The surface this nanobody covers on an AlpA family phage regulatory protein from Comamonadaceae is part helix and part loop. The helices present a tyrosine among small and charged side chains, while the loops offer prolines, aromatic rings and a histidine. Every structure and binding outcome here comes from computation, not measurement.

Target sequence: METEIKPVWIRGAQLRKRWGGMAASTFYDRLKKGAIPKPEYPFGPHTPHWSMAAVVAHEEAARVSV

Starting nanobody: EVQLVESGGGLVQAGDSLRLSCTASGRSVDTYPMAWFRQAPGKEREFVSVIAKALDFTDYADSVRGRFSISADSAKNTVYLQMNSLKPEDTAVYYCAVEDPDSDLPLDSPGHYDHWGQGTQVTVSS

Computed backbone of the complex, before any changes:
Amino acid sequence: METEIKPVWIRGAQLRKRWGGMAASTFYDRLKKGAIPKPEYPFGPHTPHWSMAAVVAHEEAARVSV
Amino acid sequence: EVQLVESGGGLVQAGDSLRLSCTASGRSVDTYPMAWFRQAPGKEREFVSVIAKALDFTDYADSVRGRFSISADSAKNTVYLQMNSLKPEDTAVYYCAVEDPDSDLPLDSPGHYDHWGQGTQVTVSS
């Protein structure tokens, strides 16, 4: 697994773009149901961030379920 | 279209309670973060409280913590702000707002929100 300099954290709008422009309503509905990794708050309670490690793990789980 | 309608403001005495309502259309209060802001004459709009049910998150400005409570009624698509132990410094126009989901600004930033109600006046006399 090649390592490159990239963000450790991703914001919600950026994550939706990463996932093909996922609609906000779909994103929040999946989050509410636990179908998307929960955000963390490393830089304060008002800026939810998603761990790239959790995002990548989630993506890998979806890929291998085929 | 997204519309927000506030109600419940009024003139009260210090120590009294009021409950503000914000009824939304076009976006679900269960899905999108919703917030209350307030603006006193000559001051900038300031954060009061946020409810983000999809994030399992609520928070309050330090100035209102312990006195105000935010909640939502999914059936009515309405967010409430219960304001207890009101003080003269709580006098302001109170606005509800709904998140711009394309914004990465903080939840307590007015710029994070793209639709606003017209506001409801709360006046607390000493």
């Amino acid at each position: 697994m090649e390592t490159e300099i990239k963000p450790v954290w991703i914001r919600g709008a950026q994550l939706r773009k990463r996932w093909g422009g996922m609609a906000a309503s779909t994103f929040y509905d999946r989050l509410k149901k636990g179908a998307i990794p929960k955000p963390e708050y490393p830089f304060g309670p008002h800026t939810p961030h998603w761990s790239m490690a959790a995002v990548v793990a989630h993506e890998e789980a979806a890929r291998v379920s085929v | 279209e997204v519309q927000l309608v506030e109600s419940g403001g009024g003139l009260v005495q210090a120590g009294d309670s009021l409950r503000l309502s914000c009824t939304a259309s076009g976006r679900s209060v269960d899905t999108y973060p919703m917030a209350w802001f307030r603006q006193a004459p000559g001051k900038e709009r300031e954060f009061v409280s946020v409810i983000a049910k999809a994030l399992d998150f609520t928070d309050y400005a330090d100035s209102v913590r312990g006195r105000f409570s935010i909640s939502a009624d999914s059936a009515k698509n309405t967010v409430y702000l219960q304001m207890n132990s009101l003080k003269p410094e709580d006098t302001a126009v109170y606005y509800c707002a709904v998140e711009d989901p394309d914004s990465d600004l903080p939840l307590d930033s007015p710029g994070h929100y793209d639709h606003w109600g017209q506001g409801t006046q709360v006046t607390v006399s000493s």

Residues are numbered sequentially along each chain, not by an antibody scheme. Each variant is compared with the reference, the best design up to that point.

The first variant has asparagine in place of Pro106, a CDR3 residue resting against the target's His46 and Thr47. The prediction: probably a worse binder. The modelled complex is too uncertain to read, though losing proline's rigidity may loosen the loop.

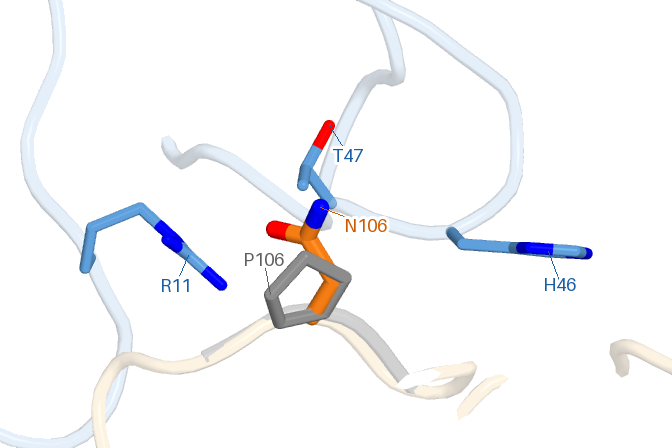
Asparagine (orange) in place of Pro106 (gray), with the target's Arg11, His46 and Thr47 (blue). These views use one predicted model apiece and draw its polar contacts as dashes; the discussion ignores those that don't recur across predictions.

In CDR1, Pro33 touches the target's Tyr28. With methionine in its place, the nanobody is predicted to bind less strongly. No reliable binding geometry emerges, so contacts cannot explain the loss.

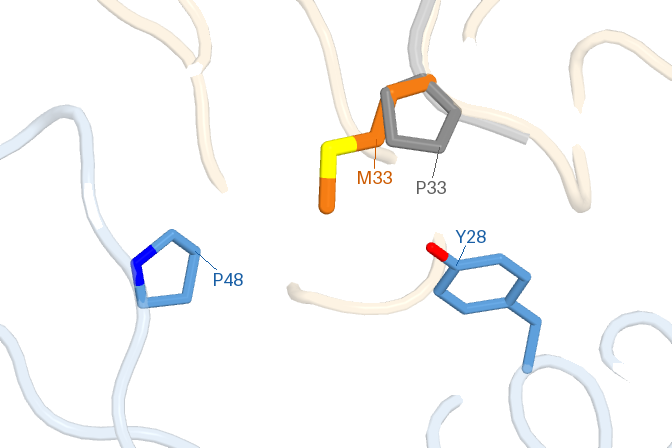
Methionine in place of Pro33, with the target's Tyr28 and Pro48.

Ala54 of CDR2 lies against the target's Tyr28 and Lys32. With leucine in its place, the complex is expected to form less readily. Leucine also reaches the target's Leu31, but contacts are lost elsewhere, including those of binder Pro33 with Tyr28 and binder Leu55 with target Trp50. The added bulk may displace its neighbors.

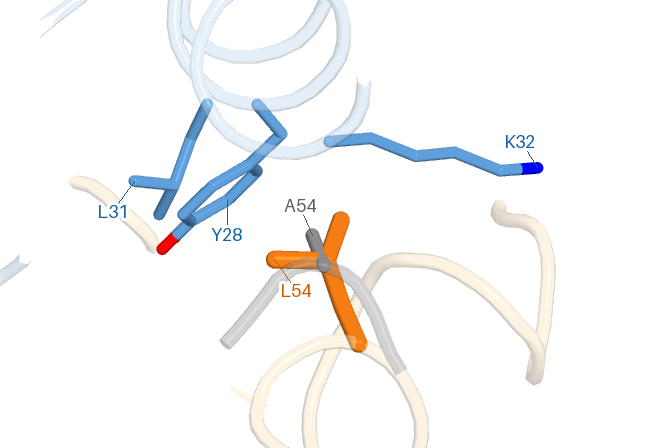
Leucine in place of Ala54, with the target's Tyr28, Leu31 and Lys32.

Next comes phenylalanine in place of Leu55, which occupies a hydrophobic patch formed by the target's Leu31, Pro39 and Trp50. This is predicted to be a worse binder. The ring gains Tyr28 and Pro48 but loses Trp50, and the binder's Phe57 trades the target's His46 for Tyr41. These exchanges offer no clear explanation.

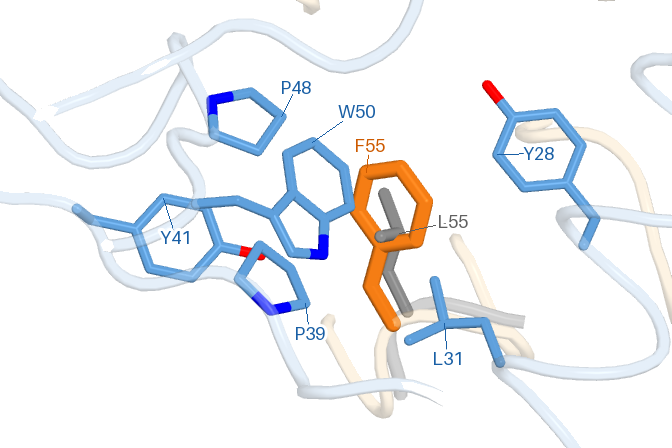
Phenylalanine in place of Leu55, with the target's Tyr28, Leu31, Pro39, Tyr41, Pro48 and Trp50.

With isoleucine in place of Leu55, at the same patch, the nanobody is expected to bind less strongly. Its position on the target becomes uncertain. Isoleucine is as large as leucine but branches next to the backbone, a shape that may fit poorly.

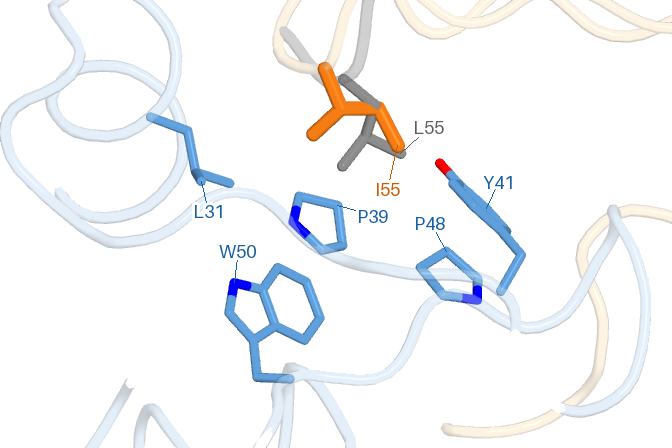
Isoleucine in place of Leu55, with the target's Leu31, Pro39, Tyr41, Pro48 and Trp50.

Asp59 of CDR2 hydrogen-bonds to the target's His46. With threonine in its place, the modelled complex forms less readily. Threonine only grazes Pro45 and His46, and the binder's Phe57 again leaves His46 for Tyr41. The lost hydrogen bond is a likely cause.

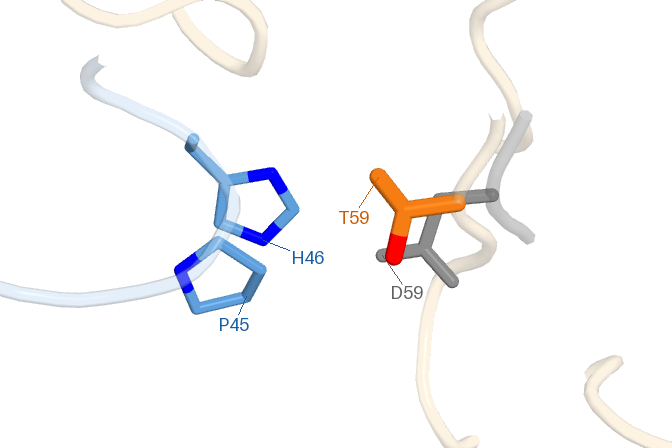
Threonine in place of Asp59, with the target's Pro45 and His46.

Leu107 of CDR3 touches the target's His46 and Pro48 and forms a backbone-to-backbone hydrogen bond with His46. Tryptophan in its place gives a better predicted binder and becomes the reference. It keeps those interactions and reaches Tyr41, while the binder's framework residue Phe47 meets His46. The broad indole ring probably covers this loop more fully, outweighing contacts lost by binder Leu55 with Trp50 and binder Phe57 with His46.

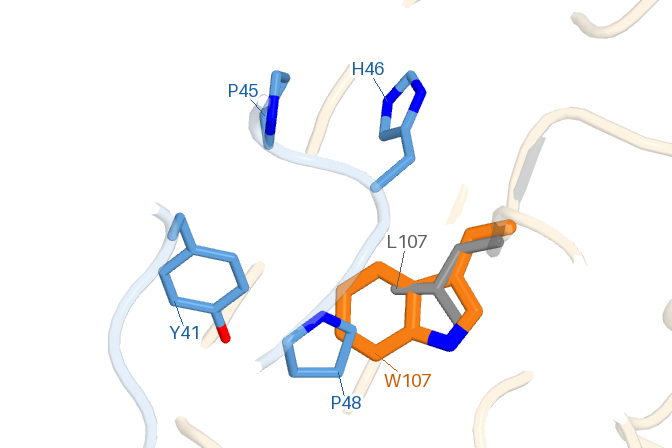
Tryptophan in place of Leu107, with the target's Tyr41, Pro45, His46 and Pro48.

The binder's Leu55 now touches the target's Leu31 and Pro39. With valine in its place, weaker binding is predicted. Valine keeps both partners, but the binder's Ala54 loses the target's Lys32. Shorter than leucine and branched like isoleucine, valine may fill the patch less well.

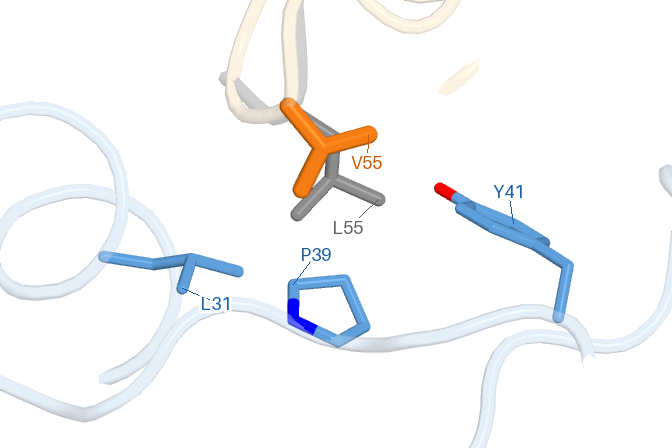
Valine in place of Leu55, with the target's Leu31, Pro39 and Tyr41.

Tyr32 of CDR1 sits against the target's Ala24 and Ser25. With phenylalanine in its place, the complex is expected to form about as readily, and the reference stands. Both contacts survive, suggesting that the ring matters more here than the hydroxyl.

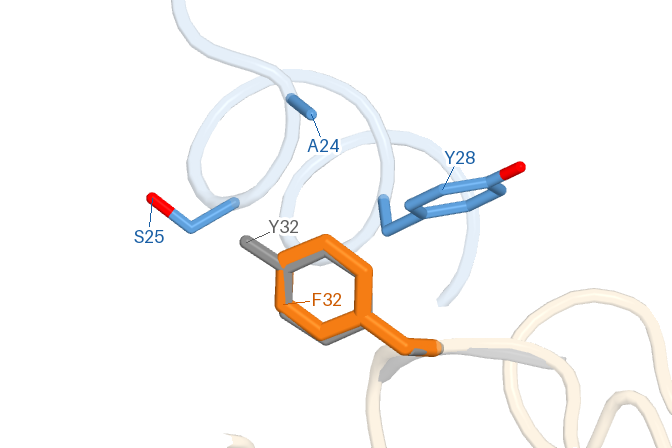
Phenylalanine in place of Tyr32, with the target's Ala24, Ser25 and Tyr28.

Another variant has arginine in place of Ala54, beside the target's Tyr28 and Lys32. The prediction: a far worse binder. Arginine hydrogen-bonds to the Tyr28 backbone but brings its positive charge close to that of Lys32. Repulsion probably compounds the problem of bulk suggested by leucine.

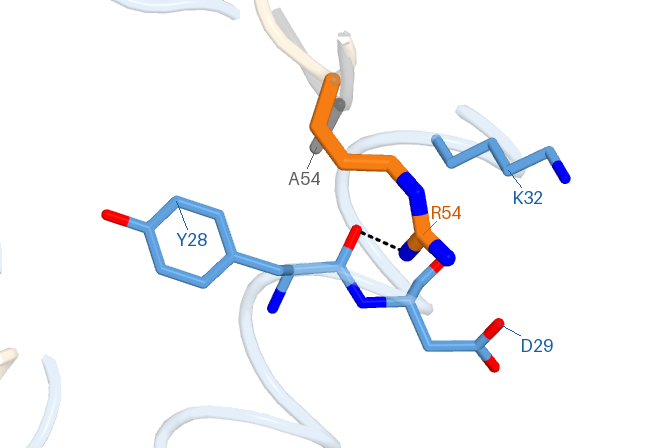
Arginine in place of Ala54, with the target's Tyr28, Asp29 and Lys32.

With methionine in place of Leu55, against the target's Leu31 and Pro39, the nanobody is predicted to bind about as strongly, so leucine stays. Methionine additionally reaches Tyr28, Pro48 and Trp50. The cost of ordering its flexible chain may cancel that gain.

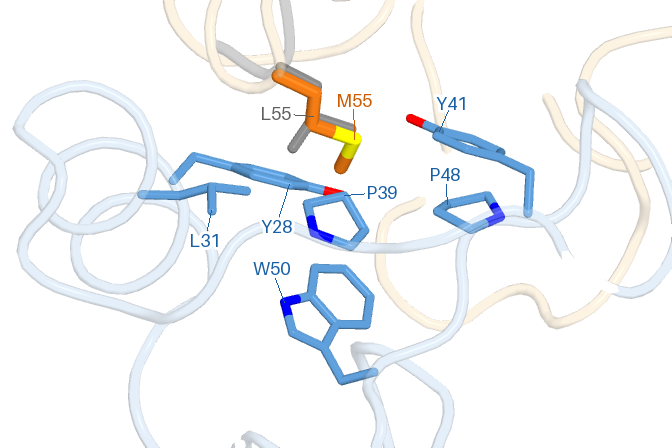
Methionine in place of Leu55, with the target's Tyr28, Leu31, Pro39, Tyr41, Pro48 and Trp50.

Thr31 of CDR1 touches only the target's Tyr28. With leucine in its place, the complex is expected to form more readily, and this variant, retaining Trp107, becomes the reference. Leucine spans the target's Ser25, Tyr28 and Asp29, and the binder's Asp30 gains a salt bridge to target Lys32. Both the wider helix coverage and the charge pair may contribute.

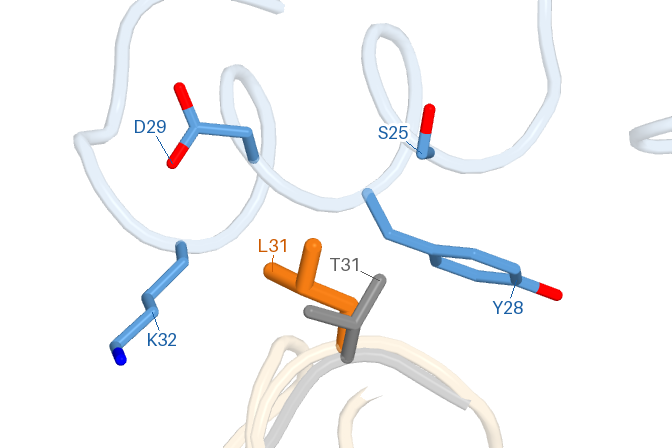
Leucine in place of Thr31, with the target's Ser25, Tyr28, Asp29 and Lys32.

Asp108 of CDR3 hydrogen-bonds to the target's His46. Asparagine in its place is predicted to be roughly neutral and is not carried forward. The amide keeps the hydrogen bond, so a negative charge seems unnecessary here.

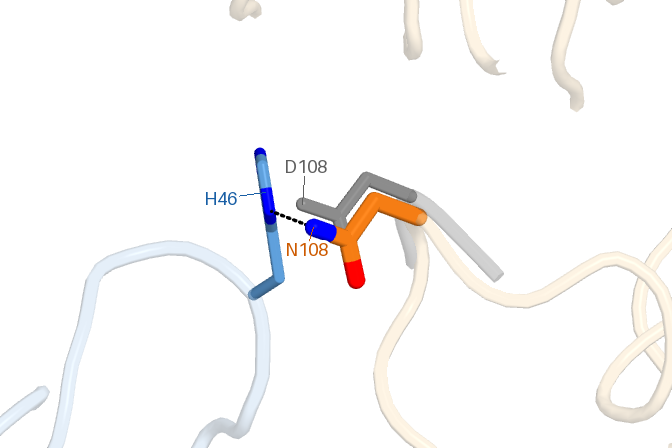
Asparagine in place of Asp108, with the target's His46.

Pro101 of CDR3 rests on the target's Ala24, and its backbone hydrogen-bonds to Arg16. With tryptophan in its place, the modelled nanobody binds far less strongly. The ring touches the target's Gly12, Ala13, Arg16, Ala24, Phe27 and Tyr28, but the hydrogen bond disappears and binder Leu31 loses target Ser25. The extra contact apparently cannot repay the loss of a rigid, well-placed backbone.

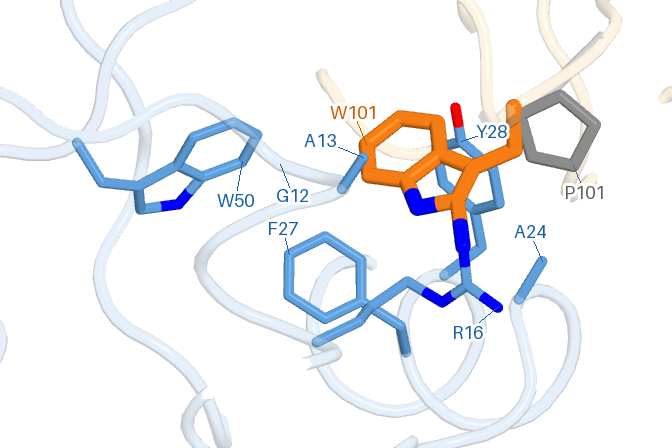
Tryptophan in place of Pro101, with the target's Gly12, Ala13, Arg16, Ala24, Phe27, Tyr28 and Trp50.

Phenylalanine in place of Leu55, which touches the target's Leu31 and Pro39, now returns in a nanobody carrying leucine at 31 and tryptophan at 107. The complex is predicted to form more readily, making this the reference. The ring adds the target's Tyr28, Pro48 and, this time, Trp50. The intervening substitutions may let it seat more fully, although neither can be credited alone.

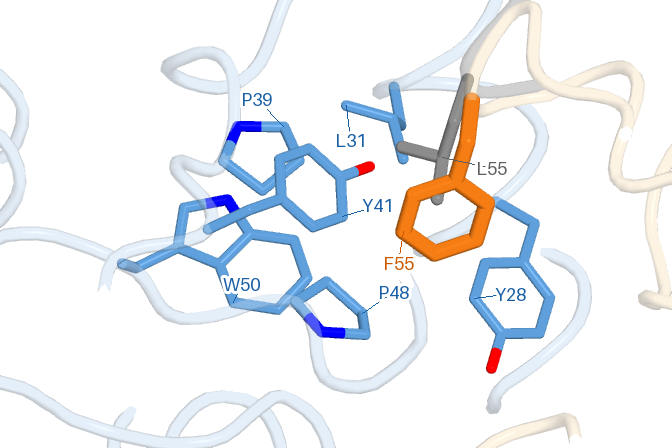
Phenylalanine in place of Leu55, with the target's Tyr28, Leu31, Pro39, Tyr41, Pro48 and Trp50.

Trp107 of CDR3 lies against the target's Tyr41, His46 and Pro48. Leucine in its place, restoring the original residue, gives a far worse predicted binder. The backbone hydrogen bond survives, but the Tyr41 contact goes, as does that of binder Phe47 with His46. This supports a major role for the large ring.

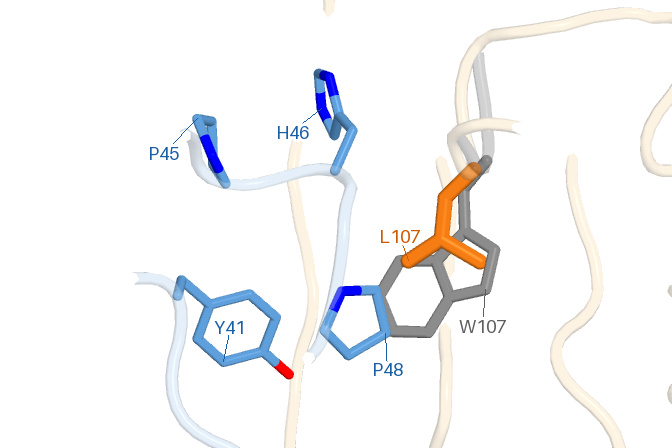
Leucine in place of Trp107, with the target's Tyr41, Pro45, His46 and Pro48.

The best design therefore has leucine in place of Thr31, phenylalanine in place of Leu55 and tryptophan in place of Leu107. It is predicted to bind far better than the starting nanobody, with a confidently modelled interface.

Final nanobody: EVQLVESGGGLVQAGDSLRLSCTASGRSVDLYPMAWFRQAPGKEREFVSVIAKAFDFTDYADSVRGRFSISADSAKNTVYLQMNSLKPEDTAVYYCAVEDPDSDLPWDSPGHYDHWGQGTQVTVSS

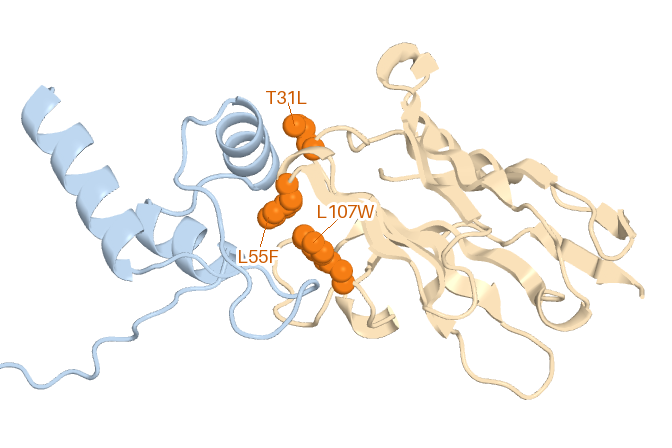
The whole final complex, with the target pale blue, the binder pale orange and the substituted side chains as orange spheres.

The predictions favor a binder that surrounds the target's Tyr28 and His46 and fills the hydrophobic patch between them. On the binder, that means leucine at 31 along the helix, tryptophan at 107 against Tyr41 and Pro48, and, with both present, phenylalanine at 55. Position 32 accepts tyrosine or phenylalanine. His46 is served by hydrogen-bonding partners: aspartate at 59, aspartate or asparagine at 108, and the backbone at 107. Binder Glu99 and Asp102, never varied, supply a hydrogen bond to Tyr28 and a salt bridge to the target's Arg16.

The predictions also favor keeping the binder's prolines at 33, 101 and 106 and a small residue at 54. They disfavor positive charge beside the target's Lys32, branching next to the backbone at binder position 55, and bulk that gains contact at the expense of an existing hydrogen bond.